Q: Which surface of the target does this nanobody cover?

A: The target is a DUF6894 family protein from Phenylobacterium sp., and the modelled site spans several strands, adjoining loops and a helical stretch. Every structure and binding effect here is inferred by computation, not observed.

Q: Here is the target: MARYYFHAENGRRVVDEQGSDYENDAAARHAALRLLCEMLPMMEQHLWRGRPARVLVTNAAQEEVFVLTVEATASDI

And here is the starting nanobody: QVQLQESGGGSVQAGGSLKLSCAASGRPISDLTLGWFRQAPGQDREFVATITRSGRKLYADSVKGRFTISRDNAKNTGYLQMNSLKPEDTAVYYCAAYIVDDDSYDPDSHYWGQGTQVTVSS

A model of the two together, with the target as the first chain:
């Protein structure tokens, strides 16, 4: 078990102060995807203004483990 | 449909505390991701805090350690406890709710309250 912190960014930093324990990085990646899905509606207005939505995951030493990024791109058709 | 009504705003001196409430109706609050946003005059609406359906709490960096989001499922009400308030926290505070489950997702399925004024004097 390791402690992971799930921060969000959409032009501004949103911090996870508590963290959560997961068996490994794969379990943390799944949790990060679920978090991103729950937060995207709150990020929608900024997403369409060209600000990518990100979930940044850090370990207990505050080192980056991985990041998920969603970017909205409009087609010029 | 979900309706949200904020309360608990008011005026307080710097260093003081306020507790905001967000009463929800139309759906159980346990089905919602709740958020608090704020808007000062002449500025964009700023994210403050969220509590997900699983209970994960996230905060804007500017309020971490001072604000606490919570909810009471039995009262169908969310809360924002605001401690160590600063003049920079002066804003209209909005409760927001989002339905994340895709079975009824709609672009209009995010809901806002009408806002409550918080004023922090130095």

Numbering runs sequentially along each chain, not by an antibody scheme, and the template is the best design so far. If R53H and H110N are the only differences from the start, does binding stay the same?

A: Yes, it is predicted to stay about the same. These positions lie in CDR2 and CDR3, but neither design has a reliable placement on the target, so there are no contacts to compare. The start remains the template.

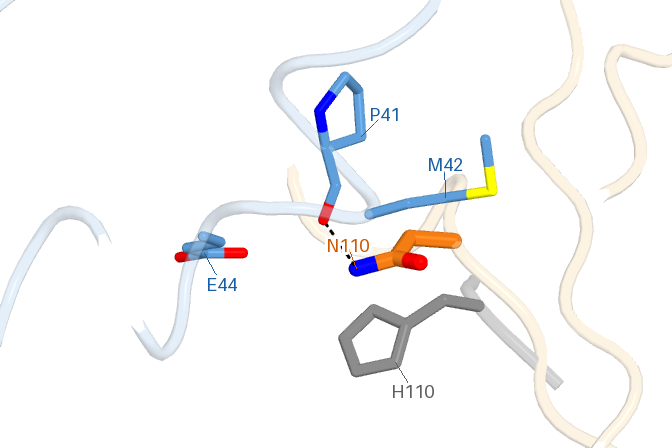
H110N near target P41, M42 and E44, with the old side chain gray, the new one orange and target residues blue. Throughout, dashed lines are the polar contacts of just the one model drawn; the text goes by what most predictions agree on, which may be fewer bonds.

Q: What is the net effect of L58G and Y59L in CDR2?

A: A predicted loss in binding, so neither is kept. Both side chains shrink, but with no trustworthy pose before or after, the cause is unclear.

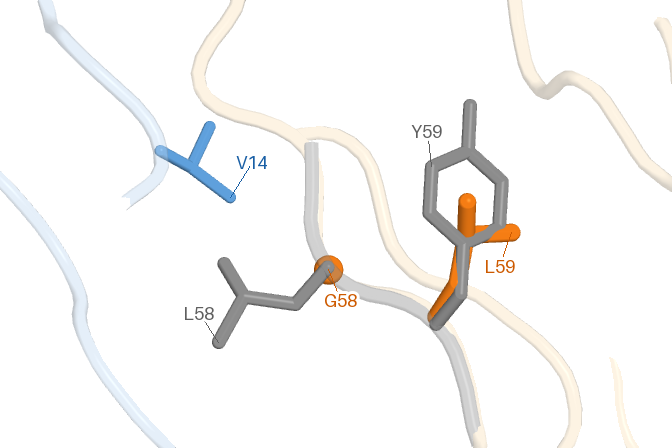
L58G and Y59L near target V14, with the old binder laid onto the new pose.

Q: Suppose Y59S and Y98F are present. Is this a poorer binder?

A: No, it is predicted to be a far better one, and it becomes the template. The nanobody now has a well-defined position. In CDR2, S59 makes a backbone-to-backbone hydrogen bond with target V15, while F98 in CDR3 rests against target P41 and M42. A small serine may let the backbones approach, and phenylalanine, lacking tyrosine's hydroxyl, may suit that nonpolar patch. Their contributions cannot be separated.

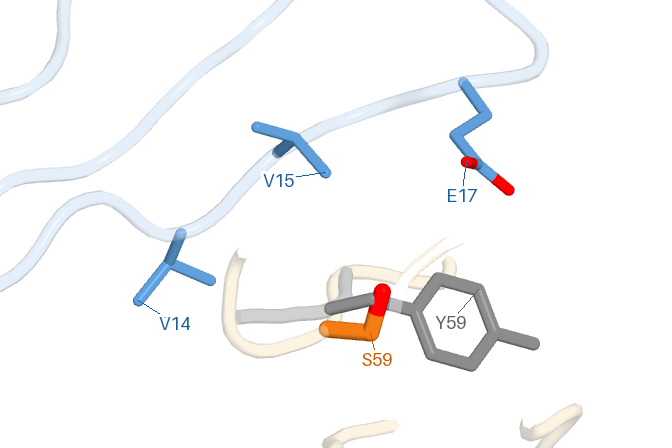
Y59S beside target V14, V15 and E17.

Q: If T33V in CDR1 is the only change, does binding remain the same?

A: No, it is expected to increase, and V33 joins the template. Threonine hydrogen-bonds to target E38, whereas the similarly sized valine lies against it. Nonpolar contact may be worth more here than the hydrogen bond.

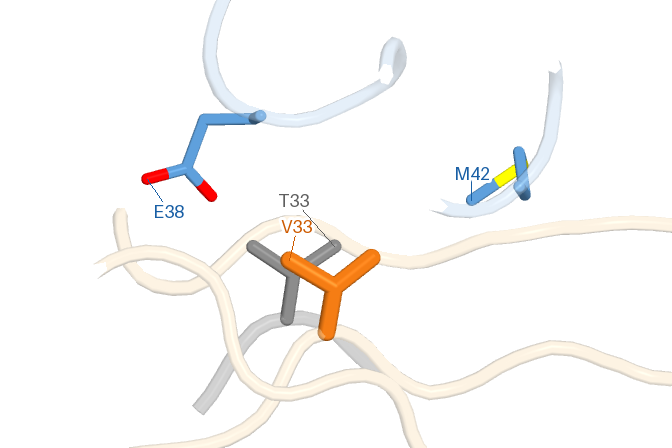
T33V beside target E38 and M42.

Q: What is the net effect of R56F, S59W and V100K?

A: A large predicted loss, with no dependable pose, so the template stands. Its R56, in CDR2, lies against target F6 and L35, forms a salt bridge with D16 and hydrogen-bonds to S20 and Y22. Phenylalanine cannot supply those polar interactions. Added bulk at binder S59, or at V100 in CDR3, which touches target E38, may also hurt.

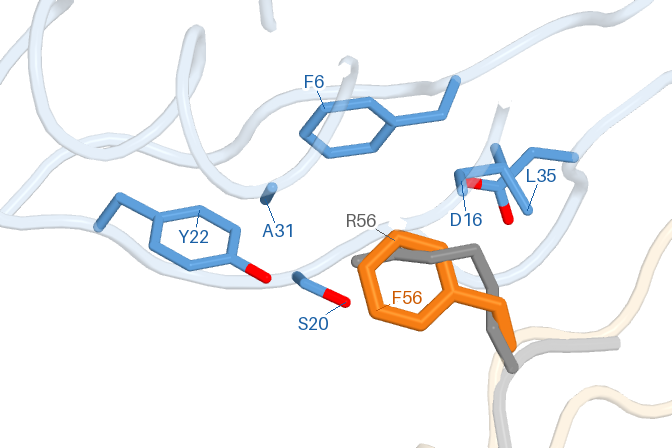
R56F among target F6, D16, S20, Y22 and L35.

Q: Suppose the template carries V33Y and L58T. Does it bind more poorly?

A: Yes, far more poorly by prediction, and both are dropped. Binder L58 nestles among target H7, V14, V15 and L35, a largely nonpolar setting that short, polar threonine may fill badly. Tyrosine may also crowd target E38. The variant's placement is too uncertain to tell.

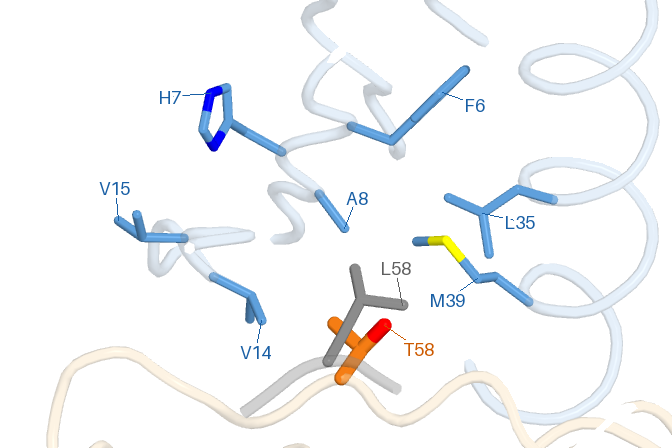
L58T among target H7, V14, V15 and L35.

Q: With only R53T and S59R changed, is binding the same?

A: No, modelled binding decreases, and the template is retained. T53 keeps a backbone hydrogen bond to target E38 and adds another hydrogen bond, but gives up arginine's packing and salt bridge there. R59 keeps the backbone bond to target V15 and gains a salt bridge with E17. That gain apparently fails to offset the losses.

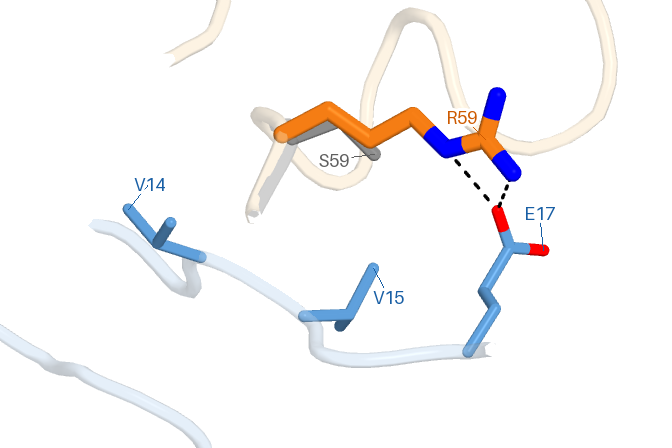
S59R beside target V14, V15 and E17.

Q: What do T52H and L58V do to binding overall?

A: They bring a large computed loss and are discarded. In the template, T52 of CDR2 sits against target E38, where histidine may be too big, and valine may fall short of the target residues that L58 reaches. No reliable pose emerges to settle it.

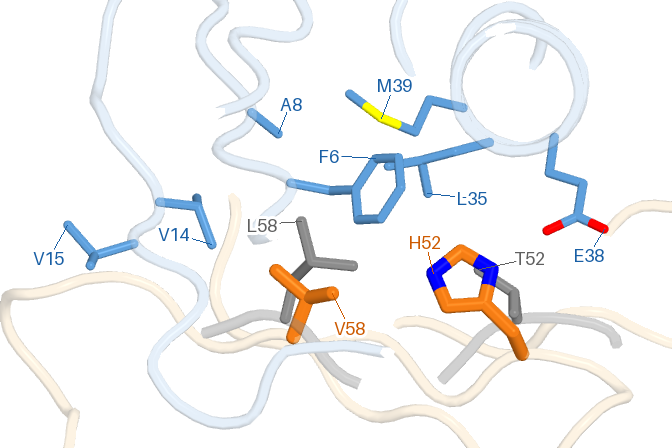
L58V and T52H with target V14, V15, L35 and E38.

Q: Suppose R56Y and L58F are introduced. Is the binder poorer?

A: Yes, much poorer in the prediction, so neither stays. Y56 still touches target F6 and L35 and hydrogen-bonds to D16 and the F6 backbone, but the salt bridge and the bonds to S20 and Y22 vanish. F58 meets target A8, V14, M39 and M43. The framework gains contacts with target M42 and Q45, while binder G65 loses its bond to target E17 and binder F98 comes off target M42. The rings seem to shift the nanobody into a less favorable fit.

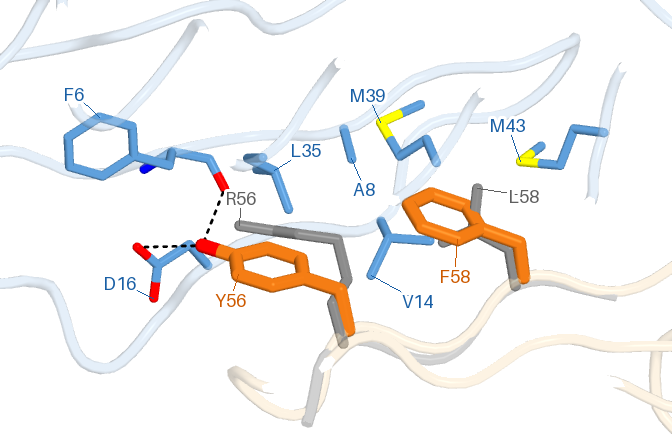
R56Y and L58F with target F6, V14, D16, L35 and M39, the old binder laid onto the new pose.

Q: If R56T and V100G are the only differences, does binding hold steady?

A: No, it is expected to drop steeply, and the template stays. Threonine is probably too short to replace arginine's network of contacts, and glycine has no side chain to lay against target E38. The variant cannot be placed with confidence.

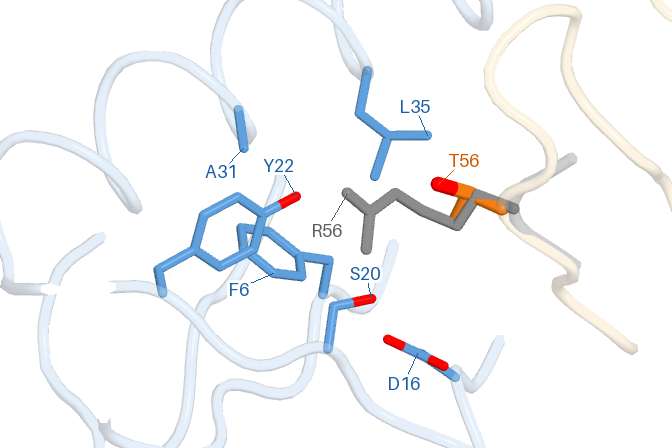
R56T among target F6, D16, S20, Y22 and L35.

Q: What is the net result of K57E with V100A?

A: Binding is predicted to fall sharply, and the pair is rejected. Either residue at CDR2 position 57 only grazes target V15 and D16, though glutamate may be repelled by that aspartate. A100 still touches target E38, but binder R53 stops packing there, and binder L58 slips off target V15. Either substitution could be loosening the fit.

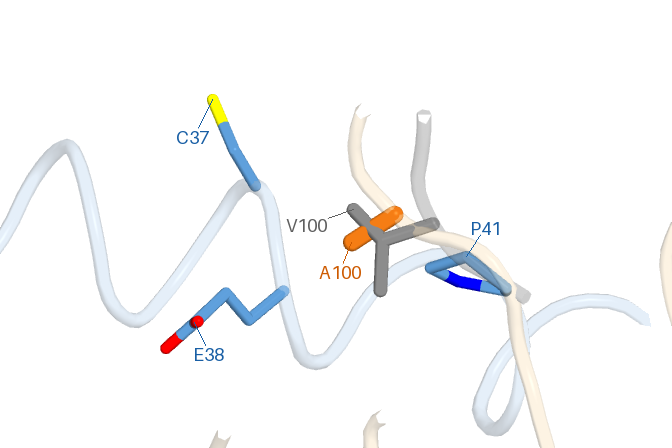
V100A beside target C37, E38 and P41.

Q: Suppose L58S and S59A are present. Does the binder get worse?

A: Yes, it is expected to be far worse, leaving the template unchanged. The variant has no convincing pose. Serine lacks leucine's hydrophobic bulk, which may matter, while alanine could in principle keep the backbone bond to target V15, but neither substitution is seen alone.

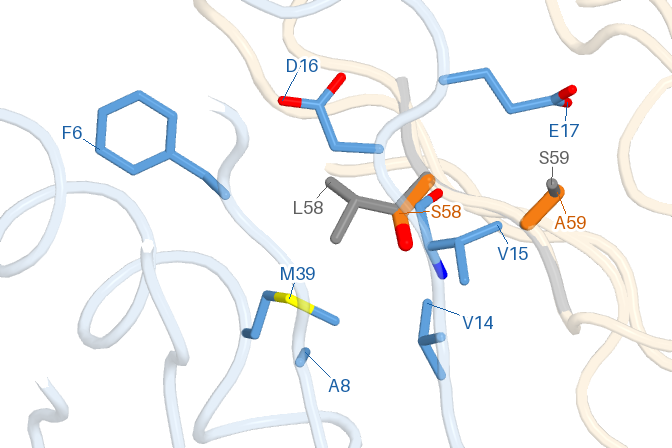
L58S and S59A with target F6, V14, V15 and E17, the variant laid onto the earlier design's pose.

Q: If R56G, K57R and S59K are the only changes, is binding unaffected?

A: No, computed binding decreases greatly, and none is kept. G56 makes no lasting contact, and R57 only brushes the target. K59 retains the backbone bond to target V15 and adds packing and a salt bridge with E17. Binder T52 and S54 gain hydrogen bonds to target E38, but R53 loses its salt bridge there, and both R53 and V100 lose their packing. The new contacts seem not to repay these losses and that of R56.

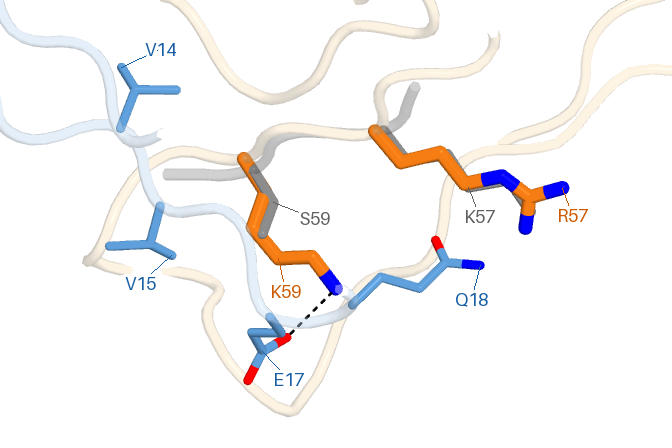
S59K and K57R beside target V14, V15, E17 and Q18.

Q: What is the net effect of S109N in CDR3?

A: Essentially none is predicted, so the template keeps serine. Neither side chain holds a stable contact with the target, which may be why the substitution matters so little.

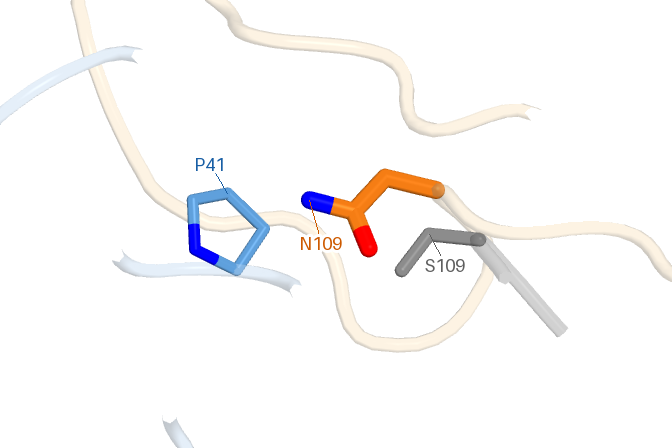
S109N near target P41.

Q: Suppose CDR3 carries F98I and I99L. Is this a poorer binder?

A: Yes, a much poorer one as modelled, and both are set aside. I98 still meets target P41 and M42, while L99 loses isoleucine's faint touch on P41. Binder F37 reaches target M42 and binder L58 reaches target M39, but the hold on target E38 loosens: R53 loses its backbone bond and packing, and V100 its packing. A reshaped CDR3 may be shifting the nanobody along the helix.

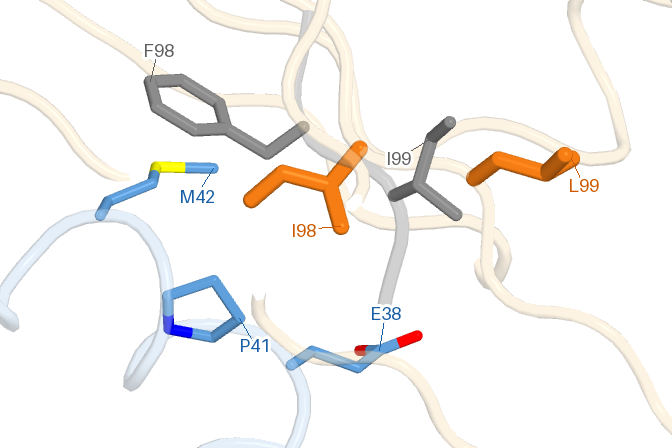
F98I and I99L beside target E38, P41 and M42.

Q: With L58V and V100H as the only differences, does binding remain the same?

A: No, a large decrease is predicted, with no settled pose, and the template stands. Valine may again underfill the space leucine occupies, and histidine may fit poorly against target E38.

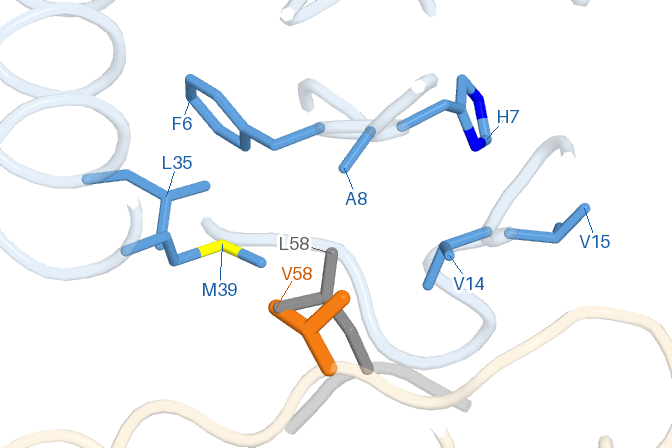
L58V among target H7, V14, V15 and L35.

Q: What is the overall effect of P28T, S109N and H110G?

A: A predicted gain in binding, and all three enter the template. Position 28 in CDR1 makes no consistent contact either way. G110 gives up histidine's hydrogen bond to the target P41 backbone, while N109 now rests against target Q45. Since S109N alone changes little, the gain seems to need at least one of the others. Perhaps glycine lets CDR3 bend to bring asparagine into reach.

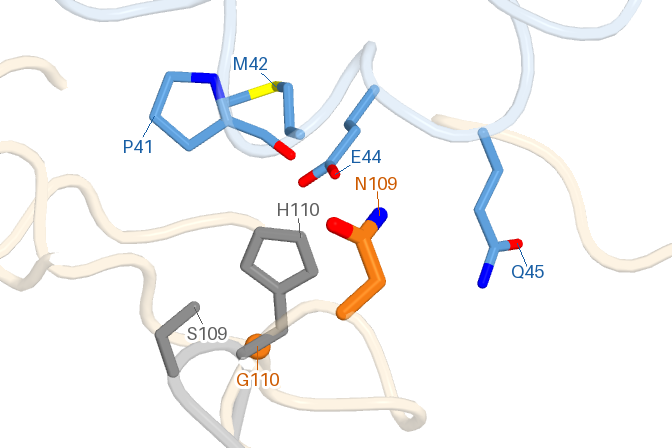
S109N and H110G with target P41, M42, E44 and Q45, the old binder laid onto the new pose.

Q: Suppose I99L is made on its own. Does the binder become poorer?

A: No, it is expected to be about as good as before, and the template keeps isoleucine. I99 now has no persistent contact, and leucine merely skims target P41. This hints that F98I matters more in the earlier pair, though the template has since changed.

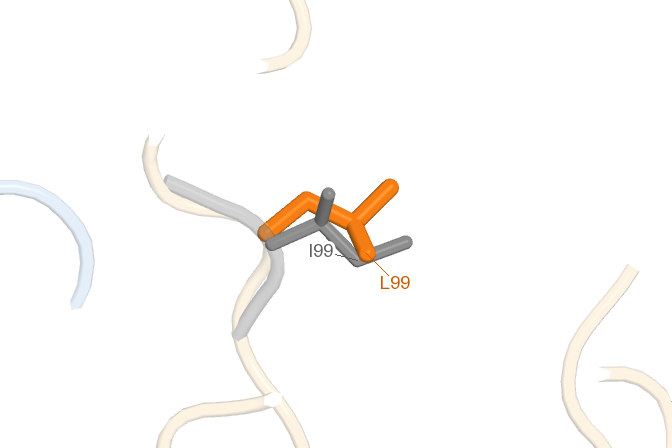
I99L, with no target residue close enough to be drawn.

Q: If L32I in CDR1 is the only difference, does binding stay the same?

A: Yes, about the same by prediction, so it is not adopted. Neither side chain steadily engages the target. Binder P107 gains a backbone hydrogen bond to target Q45, without evident benefit.

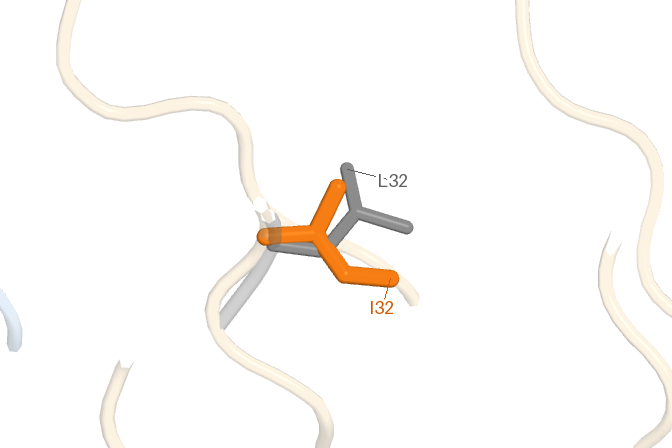
L32I, with no target residue near enough to show.

Q: Which design comes out best overall?

A: The one carrying P28T, T33V, Y59S, Y98F, S109N and H110G. It is predicted to bind far better than the start, with a confidently modelled interface.

Its sequence is: QVQLQESGGGSVQAGGSLKLSCAASGRTISDLVLGWFRQAPGQDREFVATITRSGRKLSADSVKGRFTISRDNAKNTGYLQMNSLKPEDTAVYYCAAFIVDDDSYDPDNGYWGQGTQVTVSS

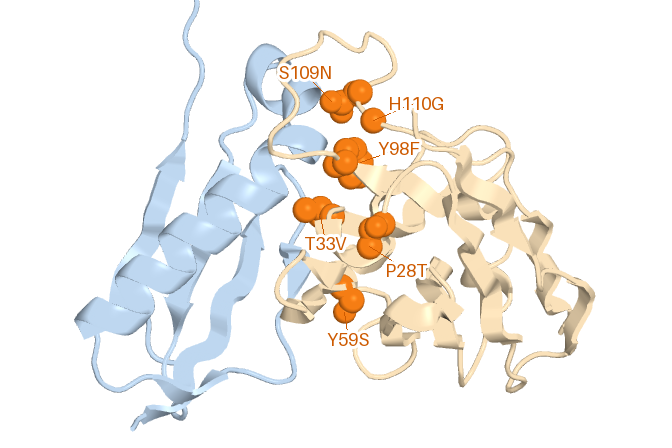
The whole final complex, with the target pale blue, the binder pale orange and side chains that differ from the start as orange spheres.

Q: So what does this target want from a binder?

A: The predictions favor an interface built largely on CDR2. A long arginine at 56 lies against target F6 and L35 and hydrogen-bonds to S20 and Y22, though its earlier salt bridge with D16 is absent from the final model. Leucine at 58 fits among target H7, V14, V15 and L35. Binder S59 and D61 pair their backbones with target V15 and R13. The framework also sets E46 against target R12, F47 on target V14 and M42, and K64 and G65 by target E17.

Along the helix, the predictions favor surrounding target E38 with compact V33, T52 and V100, plus a positively charged R53. Phenylalanine at 98 covers target P41 and M42, and N109, beside G110, reaches target Q45.

They disfavor variants that replace R53 or R56, put a smaller, polar or aromatic residue at 58, add bulk around target E38, or trim V100. Those substitutions all come with others, so individual blame is an inference. A new salt bridge to target E17 does not rescue either variant that gains it, which suggests preserving the central contacts before adding more.